Mutations in an antibody Fv designed against Acidovorax protein Atu4866

Target, Atu4866: MFETGRWNVTDPTGKHVGVVEGDEYVRDGEHLLYRIDGNELYSAGPEGRLYGFIEGDLVIAPATSALLLRFVQE

Starting Fv: VH: QVQLVQSGAEVKKPGASVKVSCKASGYTFTSNTLNWMRQAPGQGLEWMGWIYPRTGHAKYADKFQGRVTFTLDTSISTAYMELSRLRSDDTAVYYCARANPSASGLDYWGQGTLVTVSS VL: DVVMTQSPLSLPVTLGQPASISCRSSQSVDPDDPNTYLHWYLQKPGQSPQLLIYKISNRFSGVPDRFSGSGSGTDFTLKISRVEAEDVGVYYCMQADISTLTFGQGTKLEIK

Computed backbone of the complex, before any changes:
């Protein structure tokens, strides 16, 4: 779903967090924030931990199902 | 109406395994993480882990890693918790509970399943 | 590892009087942080736990307004303005983060 186009990533309140474009990474500028892997979102880096599950254009917390992030296509 | 209905009480001997079921109704089973807890007699609540029904991905609390397995049968909206190599201190009431996205917590709990481990 | 510490562990209260239960977390909980949350549960005698207060101070559906929650950082409080007989049970605080849940040890509220 996010393989094509440019996607803004926001927090639950609509604040800008980062962008997905051209690869599996959510970035803020040059800084890698998260890595998309199928229906899962991991923190970036070598110890990448499961951050959330991707449900459509939403990211939810594994333990609580709380909304963490939203993908918004540009 | 959301409801979680668990299987009945079990009596087991040390070394055996037990499998507790949790049948969900009143919501889309794959939409919400299920958490498992237990409560030994006269003791507090202890978190055991969760399973996400859409993918089957599970996380286990460190204490139970290697002895507990969470599984699903999505065709009947049912989750299972299996605890192996039972000990007497595994005697407890076991609960499943649904994560609520709006509250960011556990809103509906099953009625509990007493598992008694005795020689 | 998060450790949740409740005080007191046993709370005898006269009917109609206020009650207060404290919960301390070993790790900070920020009410504006979407990554961690603090909740309160009540387990009445012979029943499953029920959600009472979520996200520090929000009453769950059907919870009377005599219950209130407050706190920030590592210190949280549940208050009952006037205890009624139906409030008897064990109260748990719980911290939820992205992938784990941690319960306090519980506070048993009894009518004396």
């Amino acid at each position: 779903m996010f393989e094509t186009g440019r996607w803004n990533v926001t927090d639950p309140t609509g604040k800008h967090v980062g962008v997905v474009e051209g690869d599996e990474y959510v970035r803020d500028g040059e800084h890698l924030l998260y890595r998309i892997d199928g229906n899962e979102l991991y923190s970036a880096g070598p110890e990448g931990r499961l951050y959330g599950f991707i449900e459509g254009d939403l990211v939810i917390a594994p333990a609580t199902s709380a909304l963490l992030l939203r993908f918004v296509q540009e | 109406q959301v409801q979680l209905v668990q299987s009945g009480a079990e009596v087991k001997k040390p070394g055996a395994s037990v499998k507790v079921s949790c049948k969900a109704s009143g919501y889309t089973f794959t939409s919400n993480t299920l958490n498992w807890m237990r409560q030994a007699p006269g003791q507090g609540l202890e978190w055991m882990g969760w399973i996400y029904p859409r993918t089957g991905h599970a996380k286990y609390a460190d204490k139970f890693q290697g002895r507990v397995t969470f599984t699903l049968d999505t065709s009947i909206s049912t989750a299972y918790m299996e605890l192996s190599r039972l000990r007497s201190d595994d005697t407890a009431v076991y609960y499943c509970a649904r994560a609520n996205p709006s509250a960011s917590g556990l809103d509906y709990w099953g009625q509990g399943t007493l598992v008694t481990v005795s020689s | 590892d998060v450790v949740m510490t409740q005080s007191p562990l046993s709370l005898p209260v006269t009917l109609g009087q206020p009650a207060s239960i404290s919960c301390r977390s070993s790790q900070s909980v920020d009410p504006d942080d979407p990554n961690t949350y603090l909740h309160w549960y009540l387990q009445k005698p012979g029943q499953s736990p029920q959600l009472l207060i979520y996200k520090i101070s929000n009453r769950f559906s059907g919870v009377p307004d005599r219950f209130s929650g407050s706190g920030s950082g590592t210190d949280f409080t549940l208050k009952i303005s006037r205890v009624e007989a139906e409030d008897v049970g064990v109260y748990y605080c719980m911290q939820a983060d992205i992938s784990t849940l941690t319960f306090g040890q519980g506070t048993k509220l009894e009518i004396k």

The site centred on the target loop from Ala61 to Ser65, held between the three VH CDRs and CDR-L3. Beside it lay the hydrophobic target residues Leu50, Tyr51, Phe53, Ile60 and Leu68, and two acids, Glu40 and Glu55. Binder residues are marked VH or VL, unmarked residues belong to the target, and numbering is sequential along each chain. All structures and effects on binding were computed, not measured. Each round mutated the incumbent, the best design up to that point.

1. The first round put valine in place of VH Trp50, which lay against Phe53, Pro62 and Ala63, and serine in place of VL Tyr37, which had no consistent contact. Predicted affinity was essentially unchanged, so the starting design remained the incumbent. Valine reached only Pro62, but contacts appeared elsewhere, including a salt bridge from VL Asp97 to Arg49 and packing of VH Lys59 against Leu50. These may have offset the lost aromatic surface.

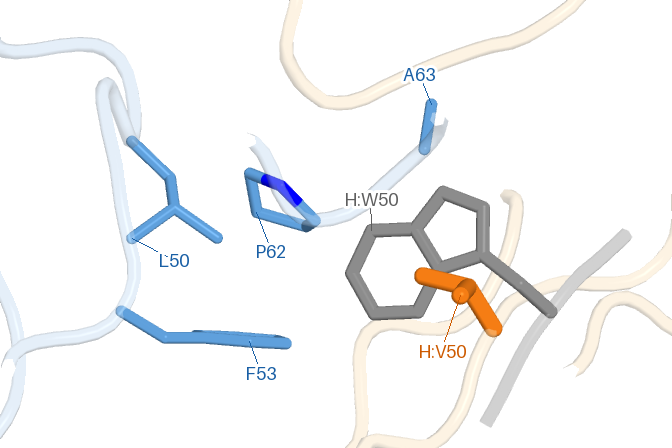
Valine (orange) in place of VH Trp50 (gray), with target Leu50, Phe53, Pro62 and Ala63 in blue. Dashes in these pictures mark polar contacts in a single prediction; the discussion ignores those that don't recur across predictions.

2. Histidine went in place of VH Arg54, the salt-bridge partner of Glu55, and glutamine in place of VH Ala99, which rested on Thr64. Predicted affinity decreased sharply, and neither was kept. The complex could not be modelled reliably, so a lost charge pair and crowding at the central loop were only possible explanations.

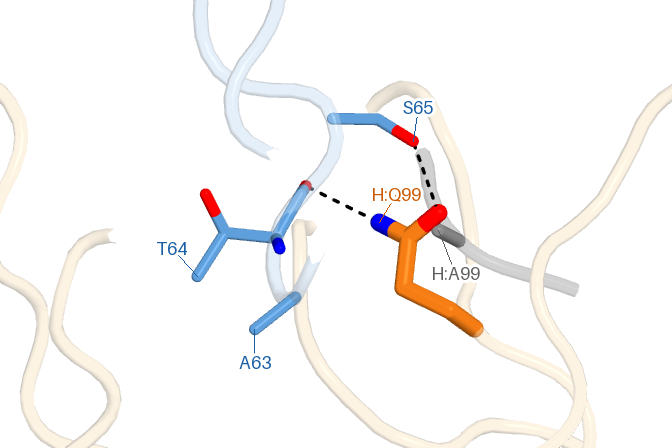
Glutamine in place of VH Ala99, with target Ala63, Thr64 and Ser65.

3. Glycine in place of VL Pro34, which grazed Leu68, came with aspartate in place of VL Ile98. The isoleucine had contacted Tyr51, Ala61, Pro62 and Leu68 and shared a backbone hydrogen bond with Ala63. The pair decreased predicted affinity and was dropped. No dependable structure emerged, but a short, charged side chain may have suited that nonpolar patch poorly, or glycine may have loosened CDR-L1.

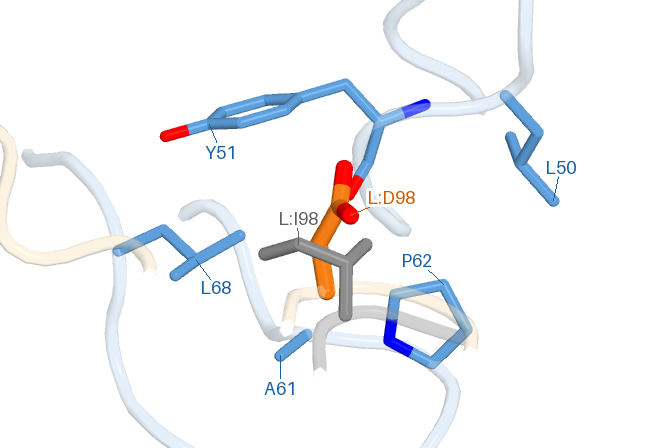
Aspartate in place of VL Ile98, with target Tyr51, Ala61, Pro62 and Leu68.

4. Next came aspartate in place of VH Ser31 and lysine in place of VH Gly105, residues that only brushed Ser65 and Thr64, respectively. A large decrease in predicted affinity left the incumbent standing. The binding geometry was uncertain, so contacts could not explain the loss. In general, a glycine can matter through the room it leaves or the backbone shape it allows.

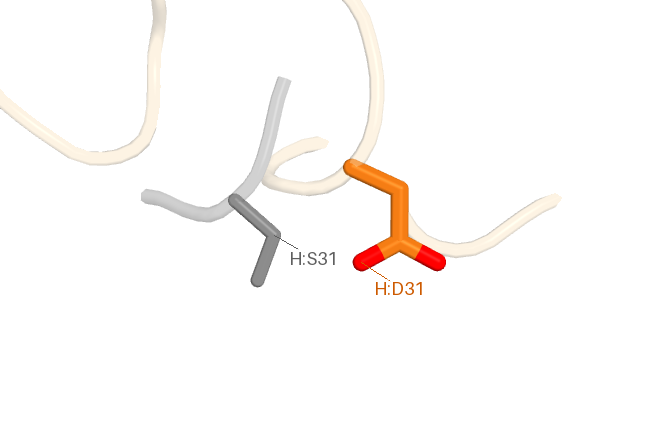
Aspartate in place of VH Ser31, with no target residue near enough to be drawn.

5. Asparagine was tried in place of VH Ala99, the neighbour of Thr64, along with tyrosine in place of VL Pro31, which had no lasting contact. Predicted affinity decreased, and both were discarded. The model gave no trustworthy contacts. As in round 2, an amide may have been too bulky for the alanine's space, although losing the proline could also have reshaped CDR-L1.

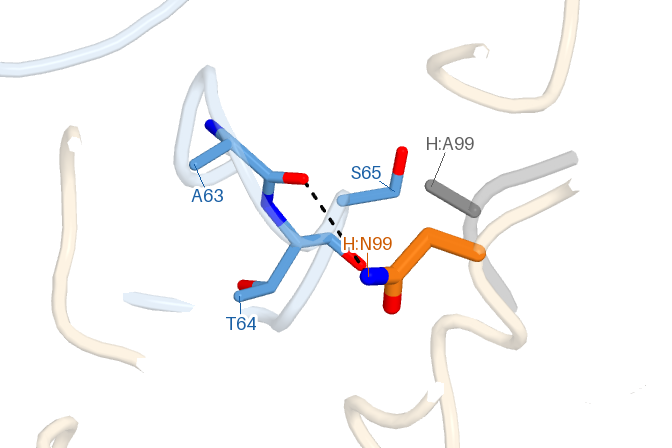
Asparagine in place of VH Ala99, with target Ala63, Thr64 and Ser65.

6. CDR-H3 received valine in place of VH Pro101, which sat against Ser65, and tyrosine in place of VH Ser104, which lightly touched Thr64 and Ala66. The incumbent stayed, as predicted affinity decreased steeply. The variant could not be placed on the target with confidence. Removing proline's backbone constraint or adding a large ring in close quarters might each have disturbed the fit.

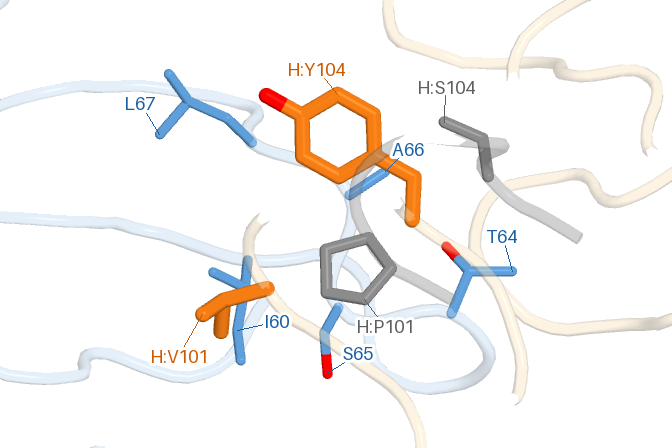
Valine in place of VH Pro101 and tyrosine in place of VH Ser104, with target Ile60 and Thr64 to Leu67.

7. This round put threonine in place of VH Ala58, which had no regular target partner, and serine in place of VL Thr100, which skimmed Ala63. Predicted affinity held level, and the incumbent was retained. The new residues engaged the target as little as the old ones, though VH His57 gained packing against Glu40. Both positions seemed peripheral enough to accept modest changes.

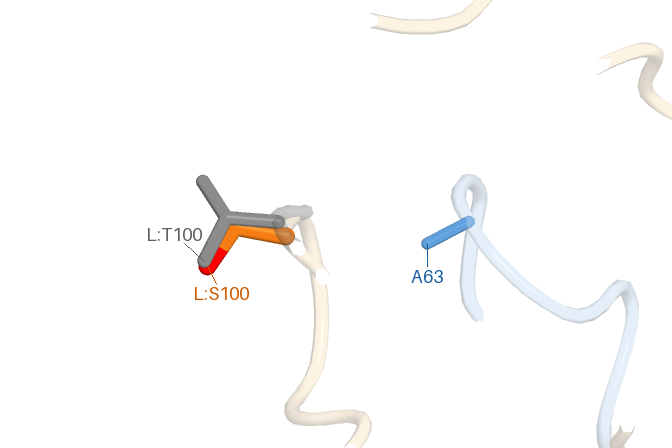
Serine in place of VL Thr100, with target Ala63.

8. Tryptophan in place of VH Thr33 was paired with isoleucine in place of VL Ser99. The threonine had nestled against Pro62 and Ala63, hydrogen bonding to the Pro62 backbone and, through its own backbone, to Ser65; the serine had scarcely reached Ala63. Predicted affinity decreased greatly, and the pair was set aside. With no reliable structure the cause stayed open, but an indole plausibly needed more room than the target loop allowed.

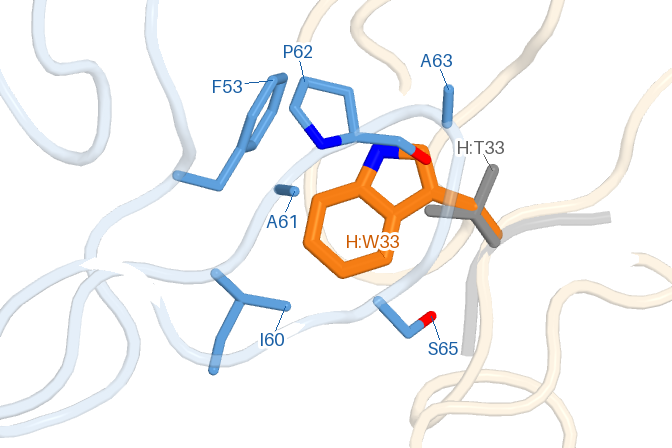
Tryptophan in place of VH Thr33, with target Phe53, Ile60, Pro62, Ala63 and Ser65.

9. Tyrosine went in place of VH Arg54, which paired with Glu55, and aspartate in place of VH Ser104, at the edge of Thr64 and Ala66. The result was a decrease in predicted affinity, so neither carried forward. The new contacts were unresolved. Tyrosine could not supply a positive charge for Glu55, and aspartate may have been costly to shield from water.

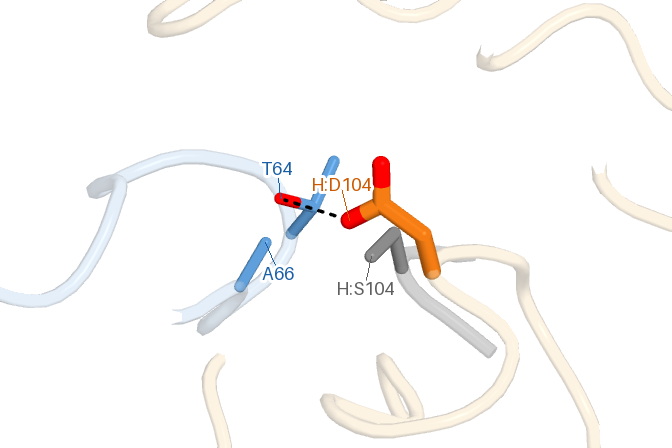
Aspartate in place of VH Ser104, with target Thr64 and Ala66.

10. Serine in place of VH Thr33, the partner of Pro62, Ala63 and Ser65, accompanied histidine in place of VL Leu101, which just reached Ala63 and Thr64. Predicted affinity decreased, leaving the incumbent as it was. No convincing complex was obtained. Serine kept a hydroxyl but lacked threonine's methyl group, which may have mattered for packing; the more polar histidine could equally have been responsible.

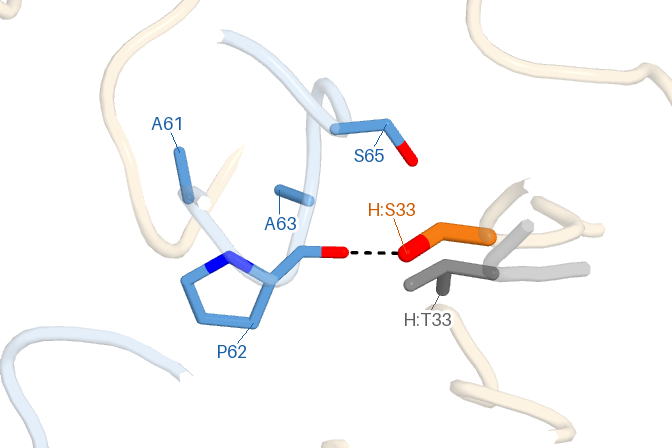
Serine in place of VH Thr33, with target Ala61, Pro62, Ala63 and Ser65.

11. CDR-H2 took lysine in place of VH Arg54, opposite Glu55, and alanine in place of VH His57, which hydrogen bonded to Glu40 and leaned on Phe53. There was no clear change in predicted affinity, and the variant was not adopted. Lysine preserved the salt bridge, suggesting that either positive side chain could serve. Alanine still touched Phe53, while the Glu40 bond and the packing of VH Tyr52 against Glu55 disappeared at little apparent net cost.

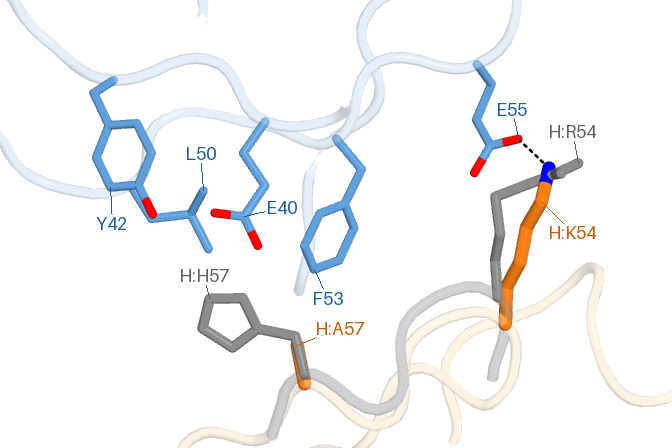
Alanine in place of VH His57 and lysine in place of VH Arg54, with target Glu40, Phe53 and Glu55.

12. Alanine in place of VH Tyr52 was combined with valine in place of VH Ala99. The tyrosine had covered Phe53, Glu55 and Ile60 and hydrogen bonded to Glu55, while the original alanine met Thr64. Together they decreased predicted affinity and were rejected. The model was too uncertain to show why; losing a broad aromatic contact and crowding Thr64 were both plausible.

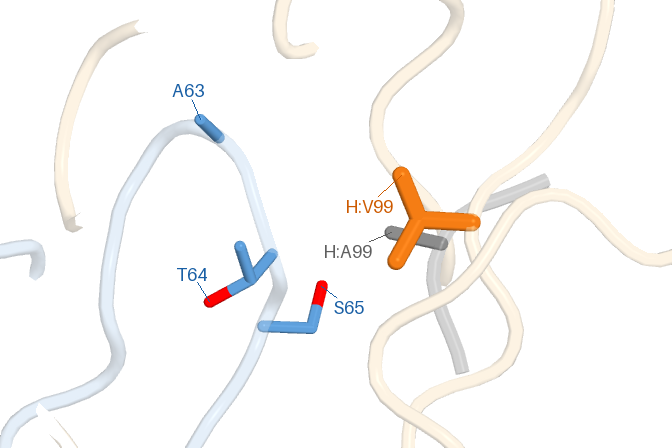
Valine in place of VH Ala99, with target Ala63, Thr64 and Ser65.

13. Alanine again went in place of VH His57, the contact for Glu40 and Phe53, now with leucine in place of VL Ser99, which only grazed Ala63. Predicted affinity increased, and this variant became the incumbent. Alanine kept only the Phe53 contact, while leucine settled against Leu50 and Pro62. Because the alanine had also appeared in the neutral round 11, the new hydrophobic packing was the likelier cause, though leucine was not tested alone.

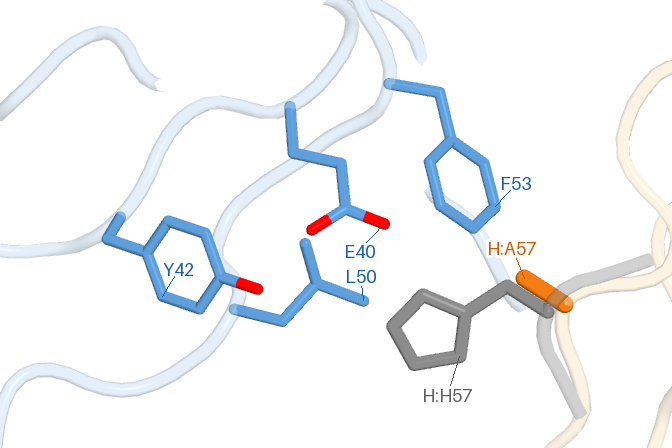
Alanine in place of VH His57, with target Glu40, Tyr42, Leu50 and Phe53.

14. Arginine was put in place of VH Ala57, which touched Phe53, and glutamate in place of VL Ile98, which lay among Tyr51, Ala61, Pro62 and Leu68. With an increase in predicted affinity, both entered the incumbent. Arginine formed a salt bridge with Glu40 while lying against Phe53. Glutamate retained Tyr51, Ala61 and the backbone bond to Ala63 but lost Pro62 and Leu68, the latter picked up by VL Asn35. The new charge pair may have outweighed the lost packing.

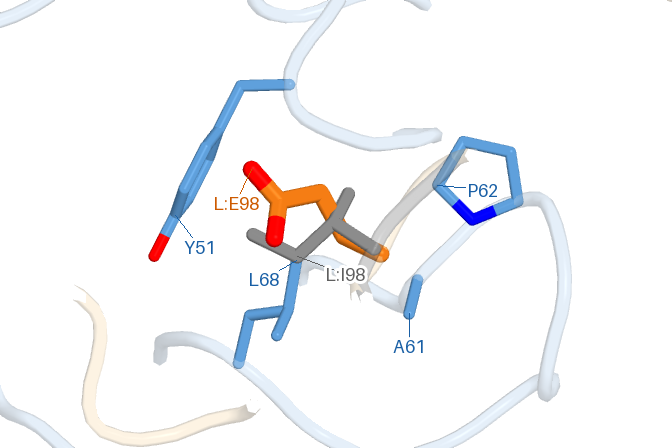
Glutamate in place of VL Ile98, with target Tyr51, Ala61, Pro62 and Leu68.

15. Methionine in place of VH Asn35, which hydrogen bonded to the Ala63 backbone, came with glycine in place of VH Pro101, which rested on Ser65. Predicted affinity decreased markedly, and the round 14 design stayed. Methionine touched Ala63 without the hydrogen bond, and glycine hardly reached Ser65. VL Tyr37 gained a contact with Thr64, but packing was lost between VH Thr33 and Pro62, VH Tyr52 and Ile60, and VL Asn35 and Leu68. This spread suggested a wider loosening of the fit.

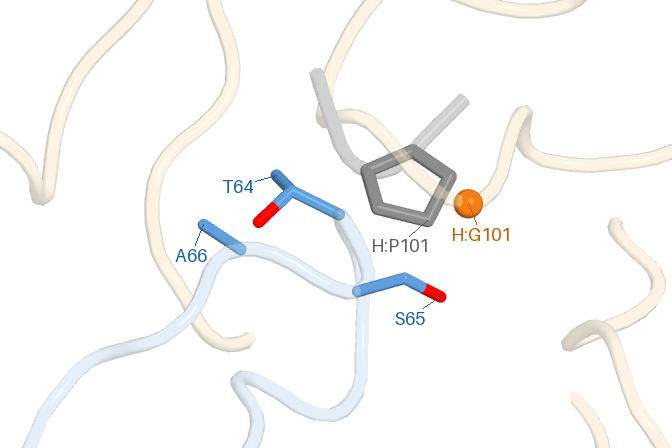
Glycine in place of VH Pro101, with target Thr64, Ser65 and Ala66.

16. Lysine went in place of VH Arg57, the partner of Glu40 and Phe53, and histidine in place of VL Asp33, which had no stable contact. Predicted affinity stayed about the same, so the incumbent was kept. Lysine reproduced both of arginine's interactions, consistent with a role for a positive charge on a long aliphatic stem. Histidine packed and hydrogen bonded with Arg49, a gain perhaps cancelled by VH Tyr52 losing Ile60.

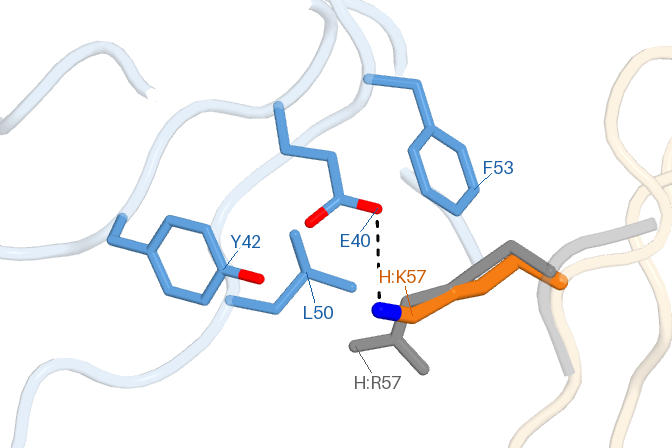
Lysine in place of VH Arg57, with target Glu40, Tyr42, Leu50 and Phe53.

17. Alanine in place of VH Ser104, which brushed Thr64 and Ala66, was joined by isoleucine in place of VL Glu98, which contacted Tyr51, Ala61 and the Ala63 backbone. The pair increased predicted affinity and was carried forward. Isoleucine kept those contacts and regained Leu68 from VL Asn35, while alanine touched the target as lightly as serine had. A better match to the nonpolar patch was a reasonable explanation, but the two mutations were not separated.

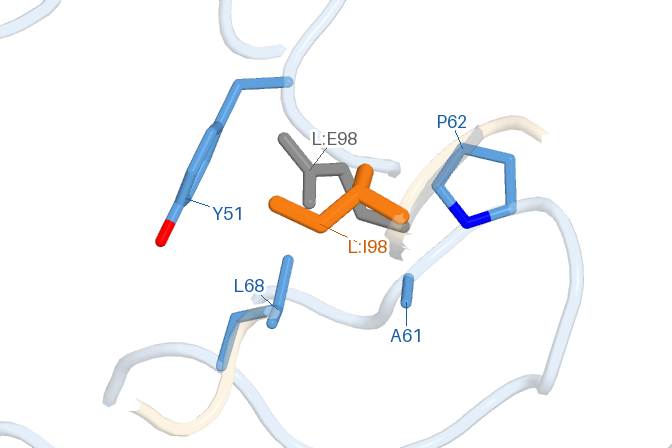
Isoleucine in place of VL Glu98, with target Tyr51, Ala61, Pro62 and Leu68.

The round 17 design was the best overall, with a large increase in predicted affinity over the start and a confidently modelled interface. It carried arginine in place of VH His57, alanine in place of VH Ser104 and leucine in place of VL Ser99, with VL Ile98 back as it began.

Final Fv: VH: QVQLVQSGAEVKKPGASVKVSCKASGYTFTSNTLNWMRQAPGQGLEWMGWIYPRTGRAKYADKFQGRVTFTLDTSISTAYMELSRLRSDDTAVYYCARANPSAAGLDYWGQGTLVTVSS VL: DVVMTQSPLSLPVTLGQPASISCRSSQSVDPDDPNTYLHWYLQKPGQSPQLLIYKISNRFSGVPDRFSGSGSGTDFTLKISRVEAEDVGVYYCMQADILTLTFGQGTKLEIK

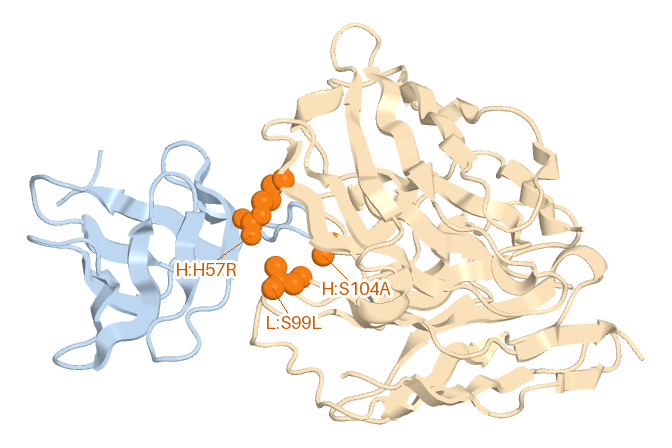
The final complex, with the target pale blue, the binder pale orange and side chains that differ from the start as orange spheres.

The predictions favored a binder that fitted closely around the target's central loop and hydrogen bonded to its backbone, through VH Thr33, VH Asn35 and the main chain of VL Ile98. Compact residues lined that loop at VH Ala99, VH Pro101 and VH Ala104. Around it, the favored design offered nonpolar surface: VL Ile98 for Tyr51, Ala61 and Leu68, VL Leu99 for Leu50 and Pro62, and VH Tyr52 for Phe53 and Ile60. VH Trp50 added packing but appeared replaceable. Long, positive side chains at VH positions 54 and 57 matched Glu55 and Glu40, with lysine and arginine faring similarly.

The predictions disfavored variants that enlarged VH Ala99 or VH Gly105, put bulk or negative charge at VH position 104, removed the positive charge at VH position 54, or replaced VH Thr33, VH Asn35, VH Tyr52 or VH Pro101. Since mutations always came in pairs, each of these preferences remained an inference.